Mutational analysis of an antibody Fv against a DUF6455 protein

The target is the DUF6455 domain-containing protein of Roseisalinus antarcticus: MPHYWLTLAMSKRLGADLATAWDDGTLDAETWACTVTECRKCSRPGACRKWLARPQHDMTPPAYCRNAAFLLDLATRQPGGTVAA

The starting Fv, numbered sequentially along each chain, is: VH: EVQLVESGGDLVKPGGSLKLSCAASGFTISEVSMSWVRQTPDKRLEWVATILQHGSYTYYPDTVKGRFTISRDNAKNTLYLQMSSLKSEDTAMYYCTRYIKDPRIIFYAMAYWGQGTSVTVSS VL: NIMMTQSPSSLAVSAGEKVTMNCKSSQSLLLSKIGKNSLAWYQQKPGQSPKLLIYWASTRYSGVPDRFTGSGSGTDFTLTISSVQTEDLAVYYCHQDYGTKSDTFGGGTKLEIK

Folding the sequences together gives this model.
């Protein structure tokens, strides 16, 4: 599975709308490349796939995720209501 | 016990370079977001750089972007600020800070501050 | 760019008095997804580094006495000290972290004790 798929799946799970961020200019090509590069550095891709396969009601990311802080920061600043748990 | 100890402040000429260090103890530097904040002689506080936990995401205000680089060395548990093309307006006390960690919500309130290291940029 | 304006710039009160100081932002600091205002208050005593008092506009940081109360929402925020003590002599700063590249501090309110 390409790392950009893991990055996209994690963004959806954490409530970050990357398509909107791209369209409104808050996510640029350099930052997107950084998210994929950070995911390639991850030592736990198998655990990441297992975590992503679980039900989508917990927004607490895995402690090992190198993109979690960025994705949650982006999601928190976007308008609209994702229910936080 | 969390401690942050800055070092490397000095007197430098305009156009010069300087690298500040912040030795961290009592926590693992890669597991929290951290920043540098400076206090100018008129006592105003200015944020100058942030690095996010775990990854290499960095943020800068326009006033220092392209001149300052925040980084960390996880093996030494040390945060850095590389400053170049220094100007007189960069004269300040530079503080290393650590944010509150919230695994569900990233909120950058700076809970821990070092003692600061003084940078003077003067001809 | 979010501008932070603090008032008054300084004030002097007697110990035991109530103090109110204000912080106004040029735009709303409410993060709508989480229902929290991205505003903090810091205290800097003479010769010391700043210390966090309040975050999320109204949440006291650990170890902060309950005489310190943060309030307000949107663009208008208030720090109140219900009964000022002599050790409260400091400059108080508000700070916003609403935008990714736009952290800003207010100019400070200096509190003196008569």
């Amino acid at each position: 599975m390409p790392h950009y798929w893991l990055t996209l799946a994690m963004s959806k799970r954490l409530g970050a709308d990357l398509a909107t961020a791209w369209d409104d200019g808050t996510l640029d090509a350099e930052t997107w490349a950084c998210t994929v590069t950070e995911c390639r550095k991850c030592s736990r891709p198998g655990a990441c796939r297992k975590w992503l396969a679980r039900p989508q009601h917990d927004m607490t990311p895995p402690a090992y995720c190198r993109n979690a802080a960025f994705l949650l920061d982006l999601a928190t600043r976007q308008p609209g209501g994702t229910v936080a748990a | 016990e969390v401690q942050l100890v800055e070092s490397g402040g000095d007197l430098v000429k305009p156009g010069g370079s300087l690298k500040l260090s912040c030795a961290a103890s009592g926590f693992t530097i890669s597991e929290v977001s951290m920043s540098w904040v400076r206090q100018t002689p008129d006592k105003r506080l200015e944020w100058v750089a942030t690095i996010l936990q775990h990854g290499s995401y960095t943020y800068y205000p326009d006033t220092v972007k392209g001149r300052f680089t925040i980084s960390r060395d996880n093996a030494k548990n040390t945060l850095y600020l590389q400053m170049s093309s220094l100007k007189s307006e960069d004269t300040a006390m530079y503080y290393c800070t650590r944010y509150i960690k919230d695994p569900r919500i990233i909120f950058y309130a700076m809970a821990y501050w070092g003692q600061g290291t003084s940078v003077t940029v003067s001809s | 760019n979010i501008m932070m304006t603090q008032s008054p710039s300084s004030l002097a009160v007697s110990a035991g008095e109530k103090v109110t100081m204000n912080c106004k932002s040029s735009q709303s600091l409410l993060l709508s997804k989480i229902g929290k205002n991205s505003l903090a208050w810091y205290q800097q005593k003479p010769g010391q580094s700043p210390k966090l008092l309040i975050y999320w506009a109204s949440t006291r940081y650990s170890g902060v006495p309950d005489r310190f109360t943060g309030s307000g929402s949107g663009t208008d925020f208030t720090l109140t000290i219900s009964s000022v003590q002599t050790e409260d002599l400091a400059v108080y700063y508000c700070h916003q972290d609403y935008g990714t590249k736009s952290d800003t501090f207010g100019g400070g309110t200096k509190l003196e004790i008569k």

All structures are computed, and each effect comes from comparing predicted interfaces rather than from measurement.

1. The first candidate mutates heavy-chain His54 to Glu, heavy-chain Gly55 to Arg and light-chain Thr100 to Glu. His54 hydrogen-bonds to the target's Ala63 backbone and rests against Arg66, Gly55 grazes its Glu38 and Arg66, and Thr100 hydrogen-bonds to its Arg77. Incorporating these mutations is predicted to reduce affinity sharply, so the starting design remains the incumbent. No reliable pose emerges; adjacent new charges and lost glycine flexibility may disturb CDR-H2.

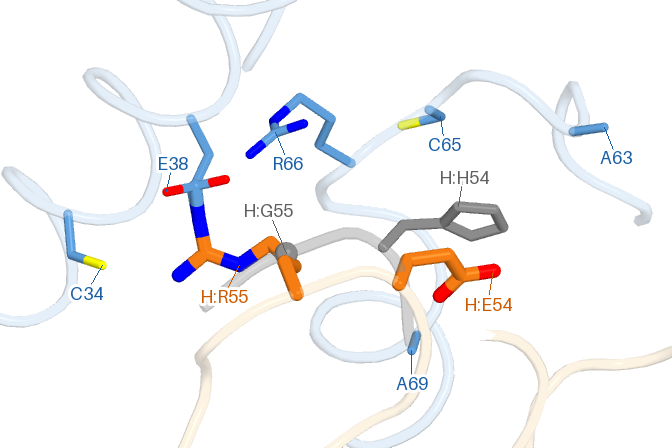
Heavy-chain His54 to Glu and Gly55 to Arg near target Glu38, Ala63 and Arg66, with old side chains gray, new ones orange and target residues blue. Each close-up shows one of several predicted models, with close polar atoms joined by dashes; a bond that most other predictions lack is treated as absent in the text.

2. Heavy-chain Ile105 becomes Val, light-chain Ser32 becomes Val and light-chain Lys33 becomes Gly. Ile105 brushes target Thr76, and Ser32 skirts target Gln78 to Gly80. Lys33 lies along that same stretch and hydrogen-bonds to the target backbone at Gly15 and Ala75. In simulations, this variant binds far less favorably than the incumbent. Its placement is uncertain, plausibly because glycine cannot replace the lysine's reach and hydrogen bonds.

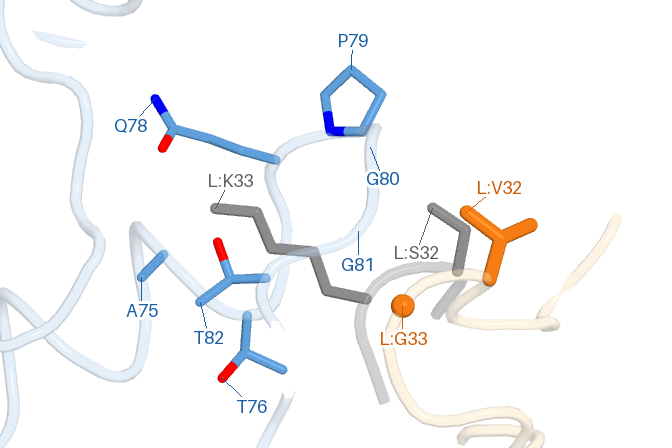
Light-chain Lys33 to Gly and Ser32 to Val, overlaid on the earlier pose near target Ala75 and Gln78 to Gly80.

3. This candidate combines heavy-chain Pro103 to Ile with light-chain Leu31 to Thr and Thr100 to Asn. Pro103 grazes target Thr60 and Pro61, Leu31 grazes target Thr76 and Arg77, and Thr100 hydrogen-bonds to that arginine. The expectation is that binding weakens. Ile103 stays peripheral, Thr31 settles against target Thr76, and Asn100 trades the Arg77 bond for packing and a backbone hydrogen bond with target Asp73. Heavy-chain Gln53 leaves target Ala69. These exchanges offer no clear explanation for the decline.

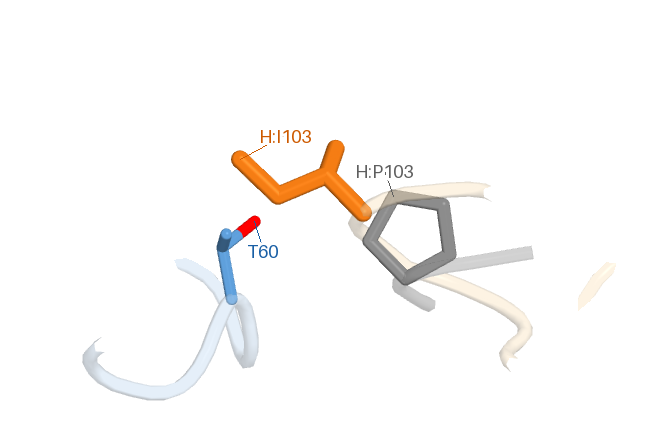
Heavy-chain Pro103 to Ile beside target Thr60.

4. Heavy-chain Pro103 to Ile returns, now with light-chain Gly99 to Phe and Thr100 to Leu. Both light-chain residues hydrogen-bond to target Arg77, Gly99 through backbone. Incorporating this set is predicted to leave affinity essentially unaltered, and the incumbent stands. Those bonds disappear, as does heavy-chain Tyr57's contact with target Glu38, but Leu100 lies against target Phe70, Asp73 and Arg77. Nonpolar packing may offset the losses.

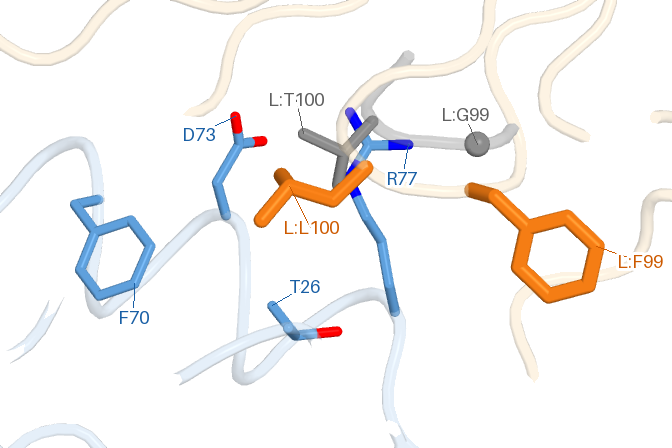
Light-chain Thr100 to Leu and Gly99 to Phe near target Phe70, Asp73 and Arg77.

5. The mutations are heavy-chain Pro103 to Leu, heavy-chain Arg104 to Phe and light-chain Tyr98 to Phe. Pro103 is marginal, Arg104 hydrogen-bonds to the target's Ala85 backbone, and Tyr98 makes a backbone hydrogen bond with target Arg77. The simulated variant binds about as favorably as the incumbent and is not retained. Leu103 remains marginal, Phe104 finds no lasting partner and Phe98 preserves the backbone bond. Both the tyrosine hydroxyl and the Ala85 bond appear dispensable.

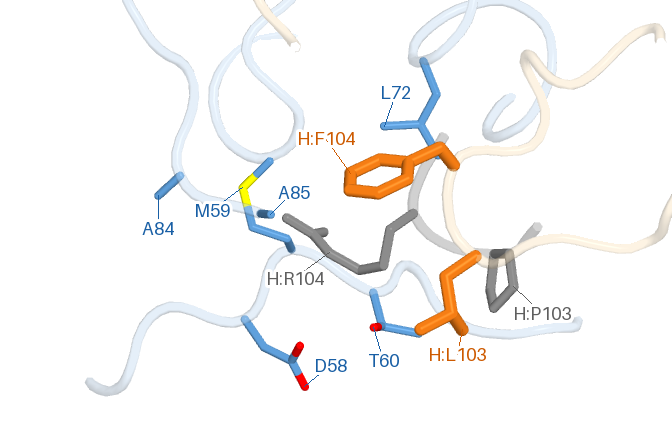
Heavy-chain Arg104 to Phe and Pro103 to Leu near target Met59, Thr60 and Ala85.

6. Heavy-chain Tyr59, at the edge of target Phe70 and Asp73, becomes Asp. Light-chain Leu31 becomes Gly and Tyr98 becomes Asn; the former brushes target Thr76 and Arg77, and the latter has the backbone bond to Arg77. Binding is expected to weaken greatly. The complex has no dependable pose. Removing bulky side chains may loosen the loops, and Asp59 could repel the target's Asp73.

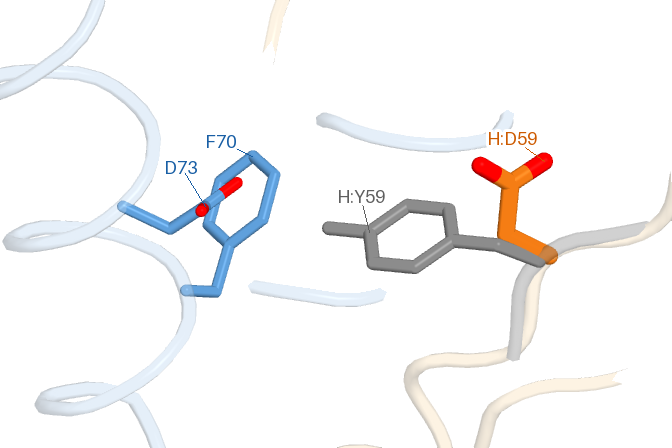
Heavy-chain Tyr59 to Asp, overlaid on the earlier pose beside target Phe70 and Asp73.

7. Heavy-chain Tyr57 to Asp and Arg104 to Asn accompany light-chain Gly99 to Pro. Tyr57 covers target Cys34, Thr35, Glu38 and Phe70 and hydrogen-bonds to Asn67, while Arg104 and Gly99 bond to target Ala85 and Arg77, respectively. Incorporating these changes is predicted to lower affinity severely. No convincing pose is found. Aspartate probably suits this site poorly, replacing a broad ring with negative charge near target Glu38, although proline could also distort CDR-L3.

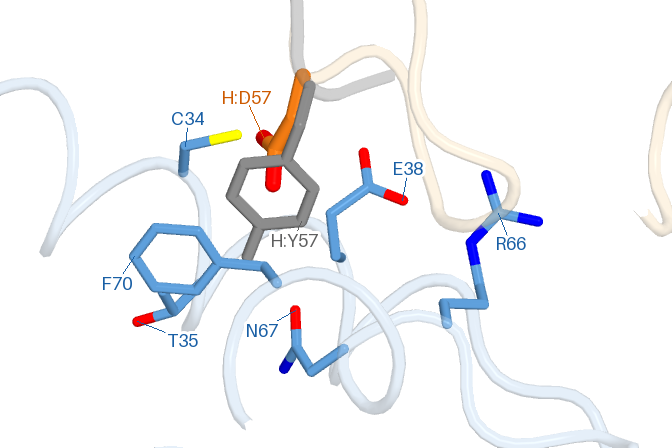
Heavy-chain Tyr57 to Asp, overlaid on the earlier pose near target Cys34, Thr35, Glu38 and Phe70.

8. This candidate carries heavy-chain Glu31 to Asp, heavy-chain Arg104 to Leu and light-chain Lys101 to Arg. Only Arg104 consistently reaches the target, at Ala85. In simulations, the variant binds roughly as well as the incumbent, which is kept. Leu104 merely grazes target Leu72, and the conservative replacements stay out of contact, again suggesting that the Ala85 bond contributes little.

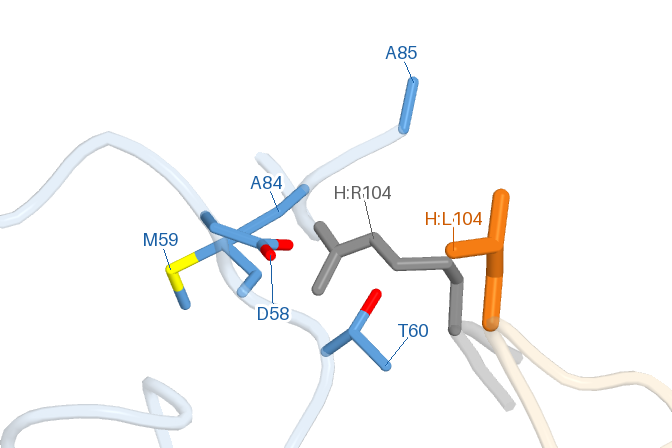
Heavy-chain Arg104 to Leu near target Met59, Thr60 and Ala85.

9. On the heavy chain, Ile29 becomes Phe, His54 becomes Tyr and Tyr57 becomes Phe. Ile29 has no stable target contact, whereas His54 and Tyr57 combine packing with hydrogen bonds to target Ala63 and Asn67, respectively. The prediction is that binding strengthens, and this candidate becomes the incumbent. Both bonds vanish, but Tyr54 still rests on target Arg66 and Phe57 covers the same patch as before. Heavy-chain Ser56 gains packing on target Glu38, Gln53 loses it on target Ala69, and Phe29 remains uninvolved. Fit seems to matter more than those bonds, though no mutation is isolated.

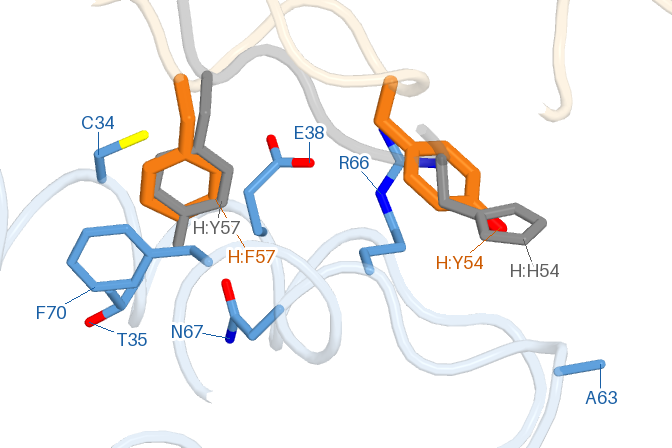
Heavy-chain Tyr57 to Phe and His54 to Tyr near target Glu38, Arg66 and Phe70.

10. Heavy-chain Phe57 to Leu and Phe107 to Ser join light-chain Ile34 to Leu. Phe57 covers the patch around target Cys34 and Phe70, Phe107 rests on target Asp73, and Ile34 on target Thr76. Incorporating the trio is predicted to reduce affinity substantially. The pose shifts: Leu57 only skims target Thr26 and Thr31, Ser107 disengages, Leu34 loosens and heavy-chain Leu52 leaves target Ala69. The smaller heavy-chain residues probably offer too little surface to hold the original orientation.

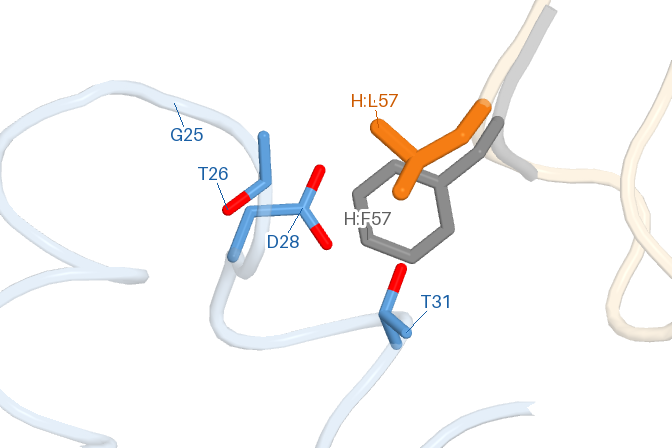
Heavy-chain Phe57 to Leu near target Thr26 and Thr31, with the old binder overlaid on the new pose.

11. Heavy-chain Tyr54, against target Arg66, becomes Leu. Light-chain Asp97, which forms a salt bridge and a backbone bond with target Arg77, becomes Ser, and the lightly engaged light-chain Thr100 becomes Gln. The simulated variant binds about as favorably as the incumbent and is set aside. Leu54 keeps the packing and Ser97 only the backbone bond. Gln100 meets target Phe70 and Arg77 and hydrogen-bonds to Asp73, while light-chain Lys101 pairs with target Asp28. These gains may balance the missing salt bridge and losses at target Gly15, Ala69 and Leu72.

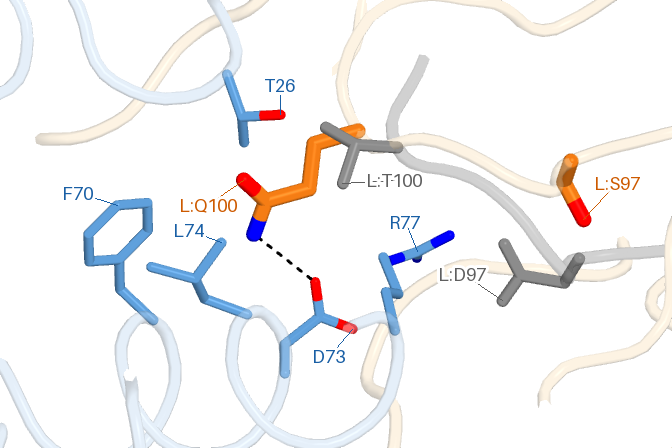
Light-chain Thr100 to Gln and Asp97 to Ser near target Phe70, Asp73 and Arg77.

12. In CDR-H3, heavy-chain Asp102 becomes Thr, Ile105 becomes Val and Phe107 becomes Leu. Only Phe107 has a persistent contact, with target Asp73. Binding is expected to strengthen, making this the new incumbent. Leu107 maintains that contact, while Thr102, Val105 and light-chain Trp56 gather around the target's final residue, Ala85. Light-chain Lys33 exchanges target Gln78 for Val83, and light-chain Ser32 loses a bond to target Gly80. Together, the smaller, uncharged side chains may accommodate the target's tail better.

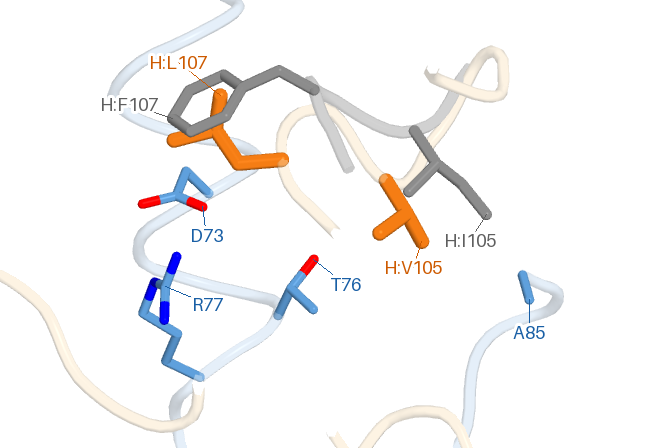
Heavy-chain Phe107 to Leu and Ile105 to Val near target Asp73, Thr76 and Ala85.

13. Heavy-chain Ile106 to Val is combined with light-chain Asp97 to Asn and Thr100 to Ser. Ile106 sits against target Ala69 and Leu72, Asp97 pairs with target Arg77, and Thr100 is peripheral. Incorporating these mutations is predicted to cut affinity sharply. No trustworthy pose results. Since candidate 11 tolerates losing the salt bridge, the shortened Ile106 is a plausible cause, although that earlier candidate has compensating contacts.

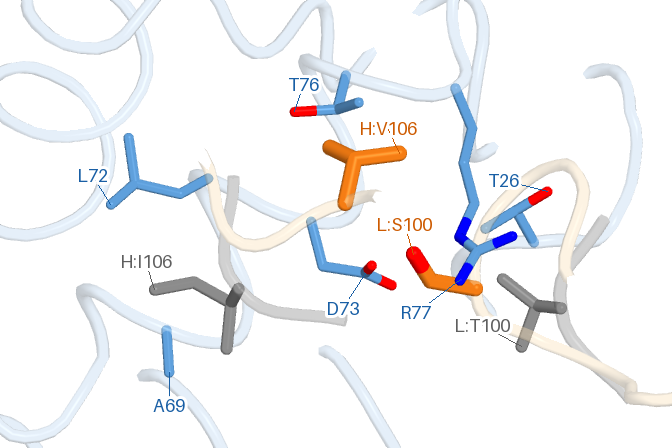
Heavy-chain Ile106 to Val and light-chain Thr100 to Ser, overlaid on the earlier pose near target Ala69, Leu72 and Arg77.

14. Heavy-chain Leu52 becomes Phe, Gln53 becomes Arg and Phe57 becomes Trp. Leu52 packs against target Ala69 and Phe70, Gln53 brushes Ala69, and Phe57 spans target Cys34, Thr35, Glu38 and Phe70. In simulations, the variant binds much less favorably than the incumbent. Phe52 extends to target Asp73, Trp57 trades target Glu38 for Thr31, and Arg53 engages little. Light-chain Trp56 loses target Ala85. The larger rings may crowd the interface and displace contacts elsewhere.

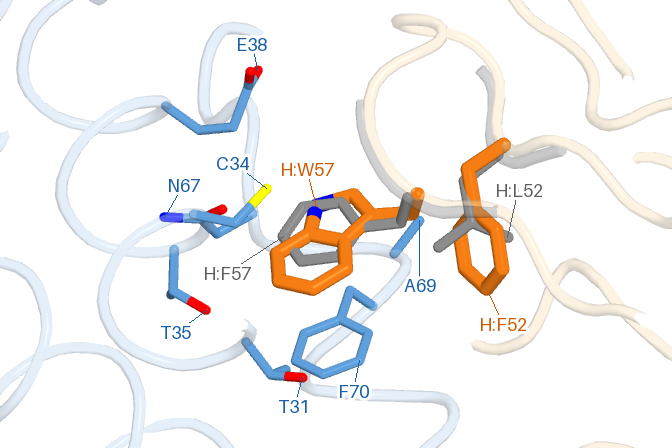
Heavy-chain Phe57 to Trp and Leu52 to Phe near target Thr31, Glu38, Ala69 and Phe70.

15. The mutations are heavy-chain Tyr59 to Phe, heavy-chain Arg104 to Tyr and light-chain Lys36 to Ser. Tyr59 grazes target Phe70 and Lys36 target Ala85, while Arg104 now lies against target Met59, bonding to its backbone, and Leu72. The expected result is weaker binding. Phe59 packs more closely on Phe70, but Tyr104 only skims Leu72, and both Ser36 and light-chain Trp56 are detached from Ala85. Arginine may matter more now that it has these partners.

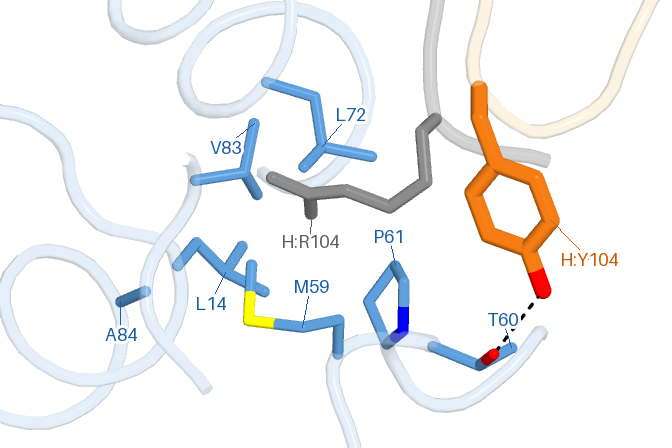
Heavy-chain Arg104 to Tyr near target Met59 and Leu72.

16. Heavy-chain Tyr108 to Ile accompanies light-chain Thr100 to Ser and Asp103 to Arg. Only Thr100 touches the target, lightly, at Thr26, Asp73 and Arg77. Incorporating these changes is predicted to raise affinity, and the candidate replaces the incumbent. Ile108 makes no lasting contact, Ser100 brushes target Arg77, and Arg103 brings a like charge close to it. The contacts do not explain the gain.

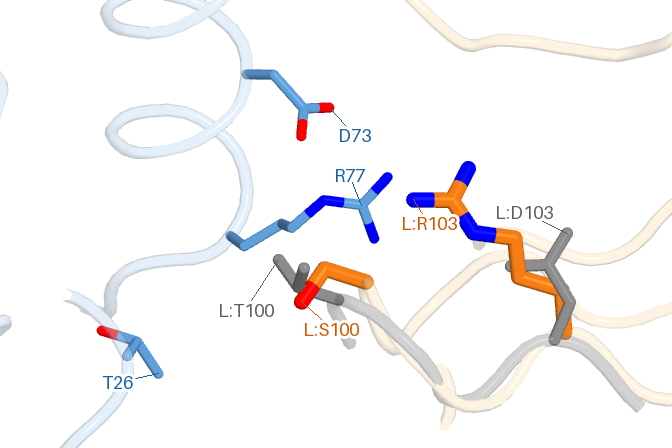
Light-chain Thr100 to Ser and Asp103 to Arg near target Thr26, Asp73 and Arg77.

17. Heavy-chain Leu52, against target Ala69 and Phe70, becomes Ile, and heavy-chain Arg104, against target Met59, becomes Tyr. Light-chain Arg103, near target Arg77, becomes Met. The simulated variant binds far less favorably than the incumbent. Met103 removes the like-charge pairing, but Ile52 retains only Phe70 and Tyr104 leaves Met59. Heavy-chain Thr102 and Val105 release target Ala85, and Ile106 releases target Leu72. This loosening of CDR-H3 probably outweighs scattered new contacts.

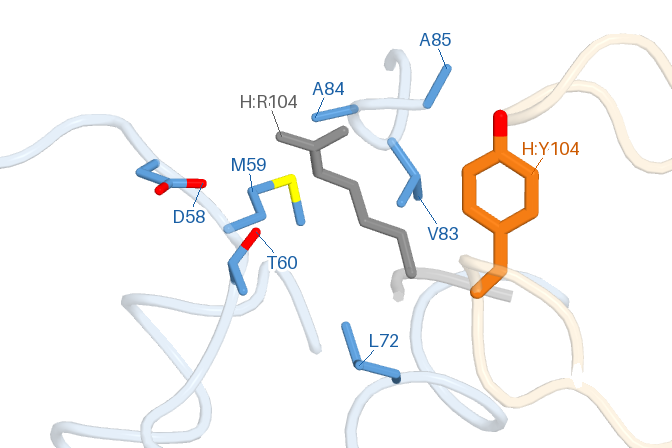
Heavy-chain Arg104 to Tyr near target Met59, Leu72 and Ala85.

18. Heavy-chain Tyr59 to Pro joins light-chain Leu31 to Trp and Lys33 to Val. Tyr59 and Leu31 touch the target only lightly, whereas Lys33 hydrogen-bonds to the target backbone at Gly15, Ala75 and Val83. Binding is expected to weaken markedly. The pose cannot be established. Valine, like glycine, lacks the lysine's reach and amine, though proline could also disrupt the heavy-chain strand.

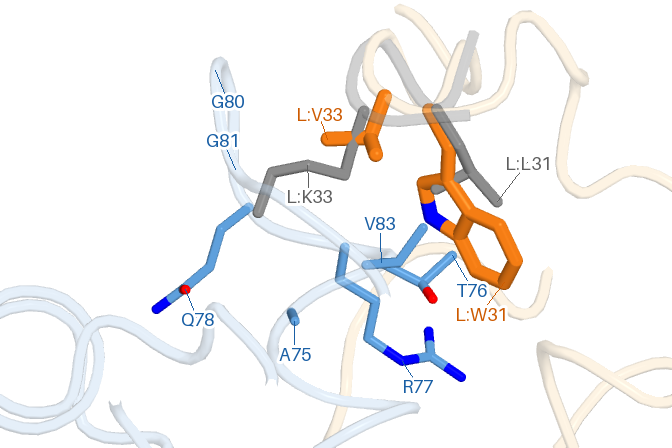
Light-chain Lys33 to Val and Leu31 to Trp near target Ala75, Thr76, Arg77 and Val83.

The best design is candidate 16, which also carries the mutations of candidates 9 and 12. It has a confidently modelled interface and is predicted to bind far better than the start: VH: EVQLVESGGDLVKPGGSLKLSCAASGFTFSEVSMSWVRQTPDKRLEWVATILQYGSFTYYPDTVKGRFTISRDNAKNTLYLQMSSLKSEDTAMYYCTRYIKTPRVILIAMAYWGQGTSVTVSS VL: NIMMTQSPSSLAVSAGEKVTMNCKSSQSLLLSKIGKNSLAWYQQKPGQSPKLLIYWASTRYSGVPDRFTGSGSGTDFTLTISSVQTEDLAVYYCHQDYGSKSRTFGGGTKLEIK

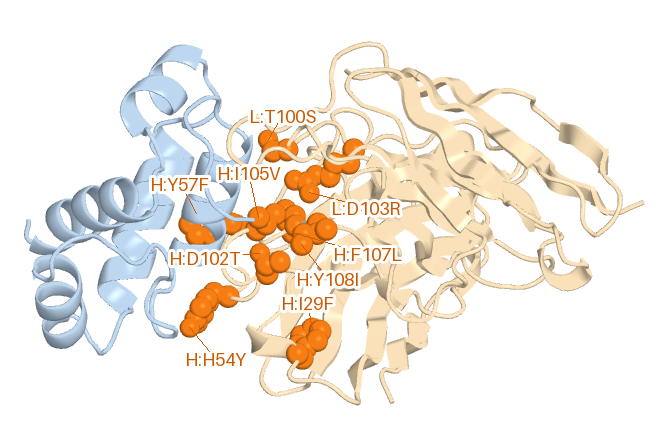
The final complex, with the target pale blue, the binder pale orange and side chains that differ from the start as orange spheres.

The predictions favor close, mostly nonpolar packing against the target's helices. On the heavy chain, this means Phe57 over target Cys34, Thr35, Glu38 and Phe70, Leu52 against Ala69 and Phe70, Ile106 against Ala69 and Leu72, and Leu107 against Asp73. Heavy-chain position 54 accepts Tyr or Leu beside target Arg66. Compact heavy-chain Thr102 and Val105 suit the target's terminal Ala85, with heavy-chain Arg104 retained against target Met59.

On the light chain, the predictions favor Lys33 for bonding to the target backbone, Ile34 against target Thr76, and backbone bonds from positions 97 and 98 to target Arg77, whose salt bridge appears replaceable. They disfavor candidates that shorten light-chain Lys33 or replace light-chain Leu31, and, on the heavy chain, those that alter Leu52, Tyr59 or Ile106, put Tyr at 104, or put Asp, Leu or Trp at 57. Because mutations always arrive in groups, each of these preferences remains an inference.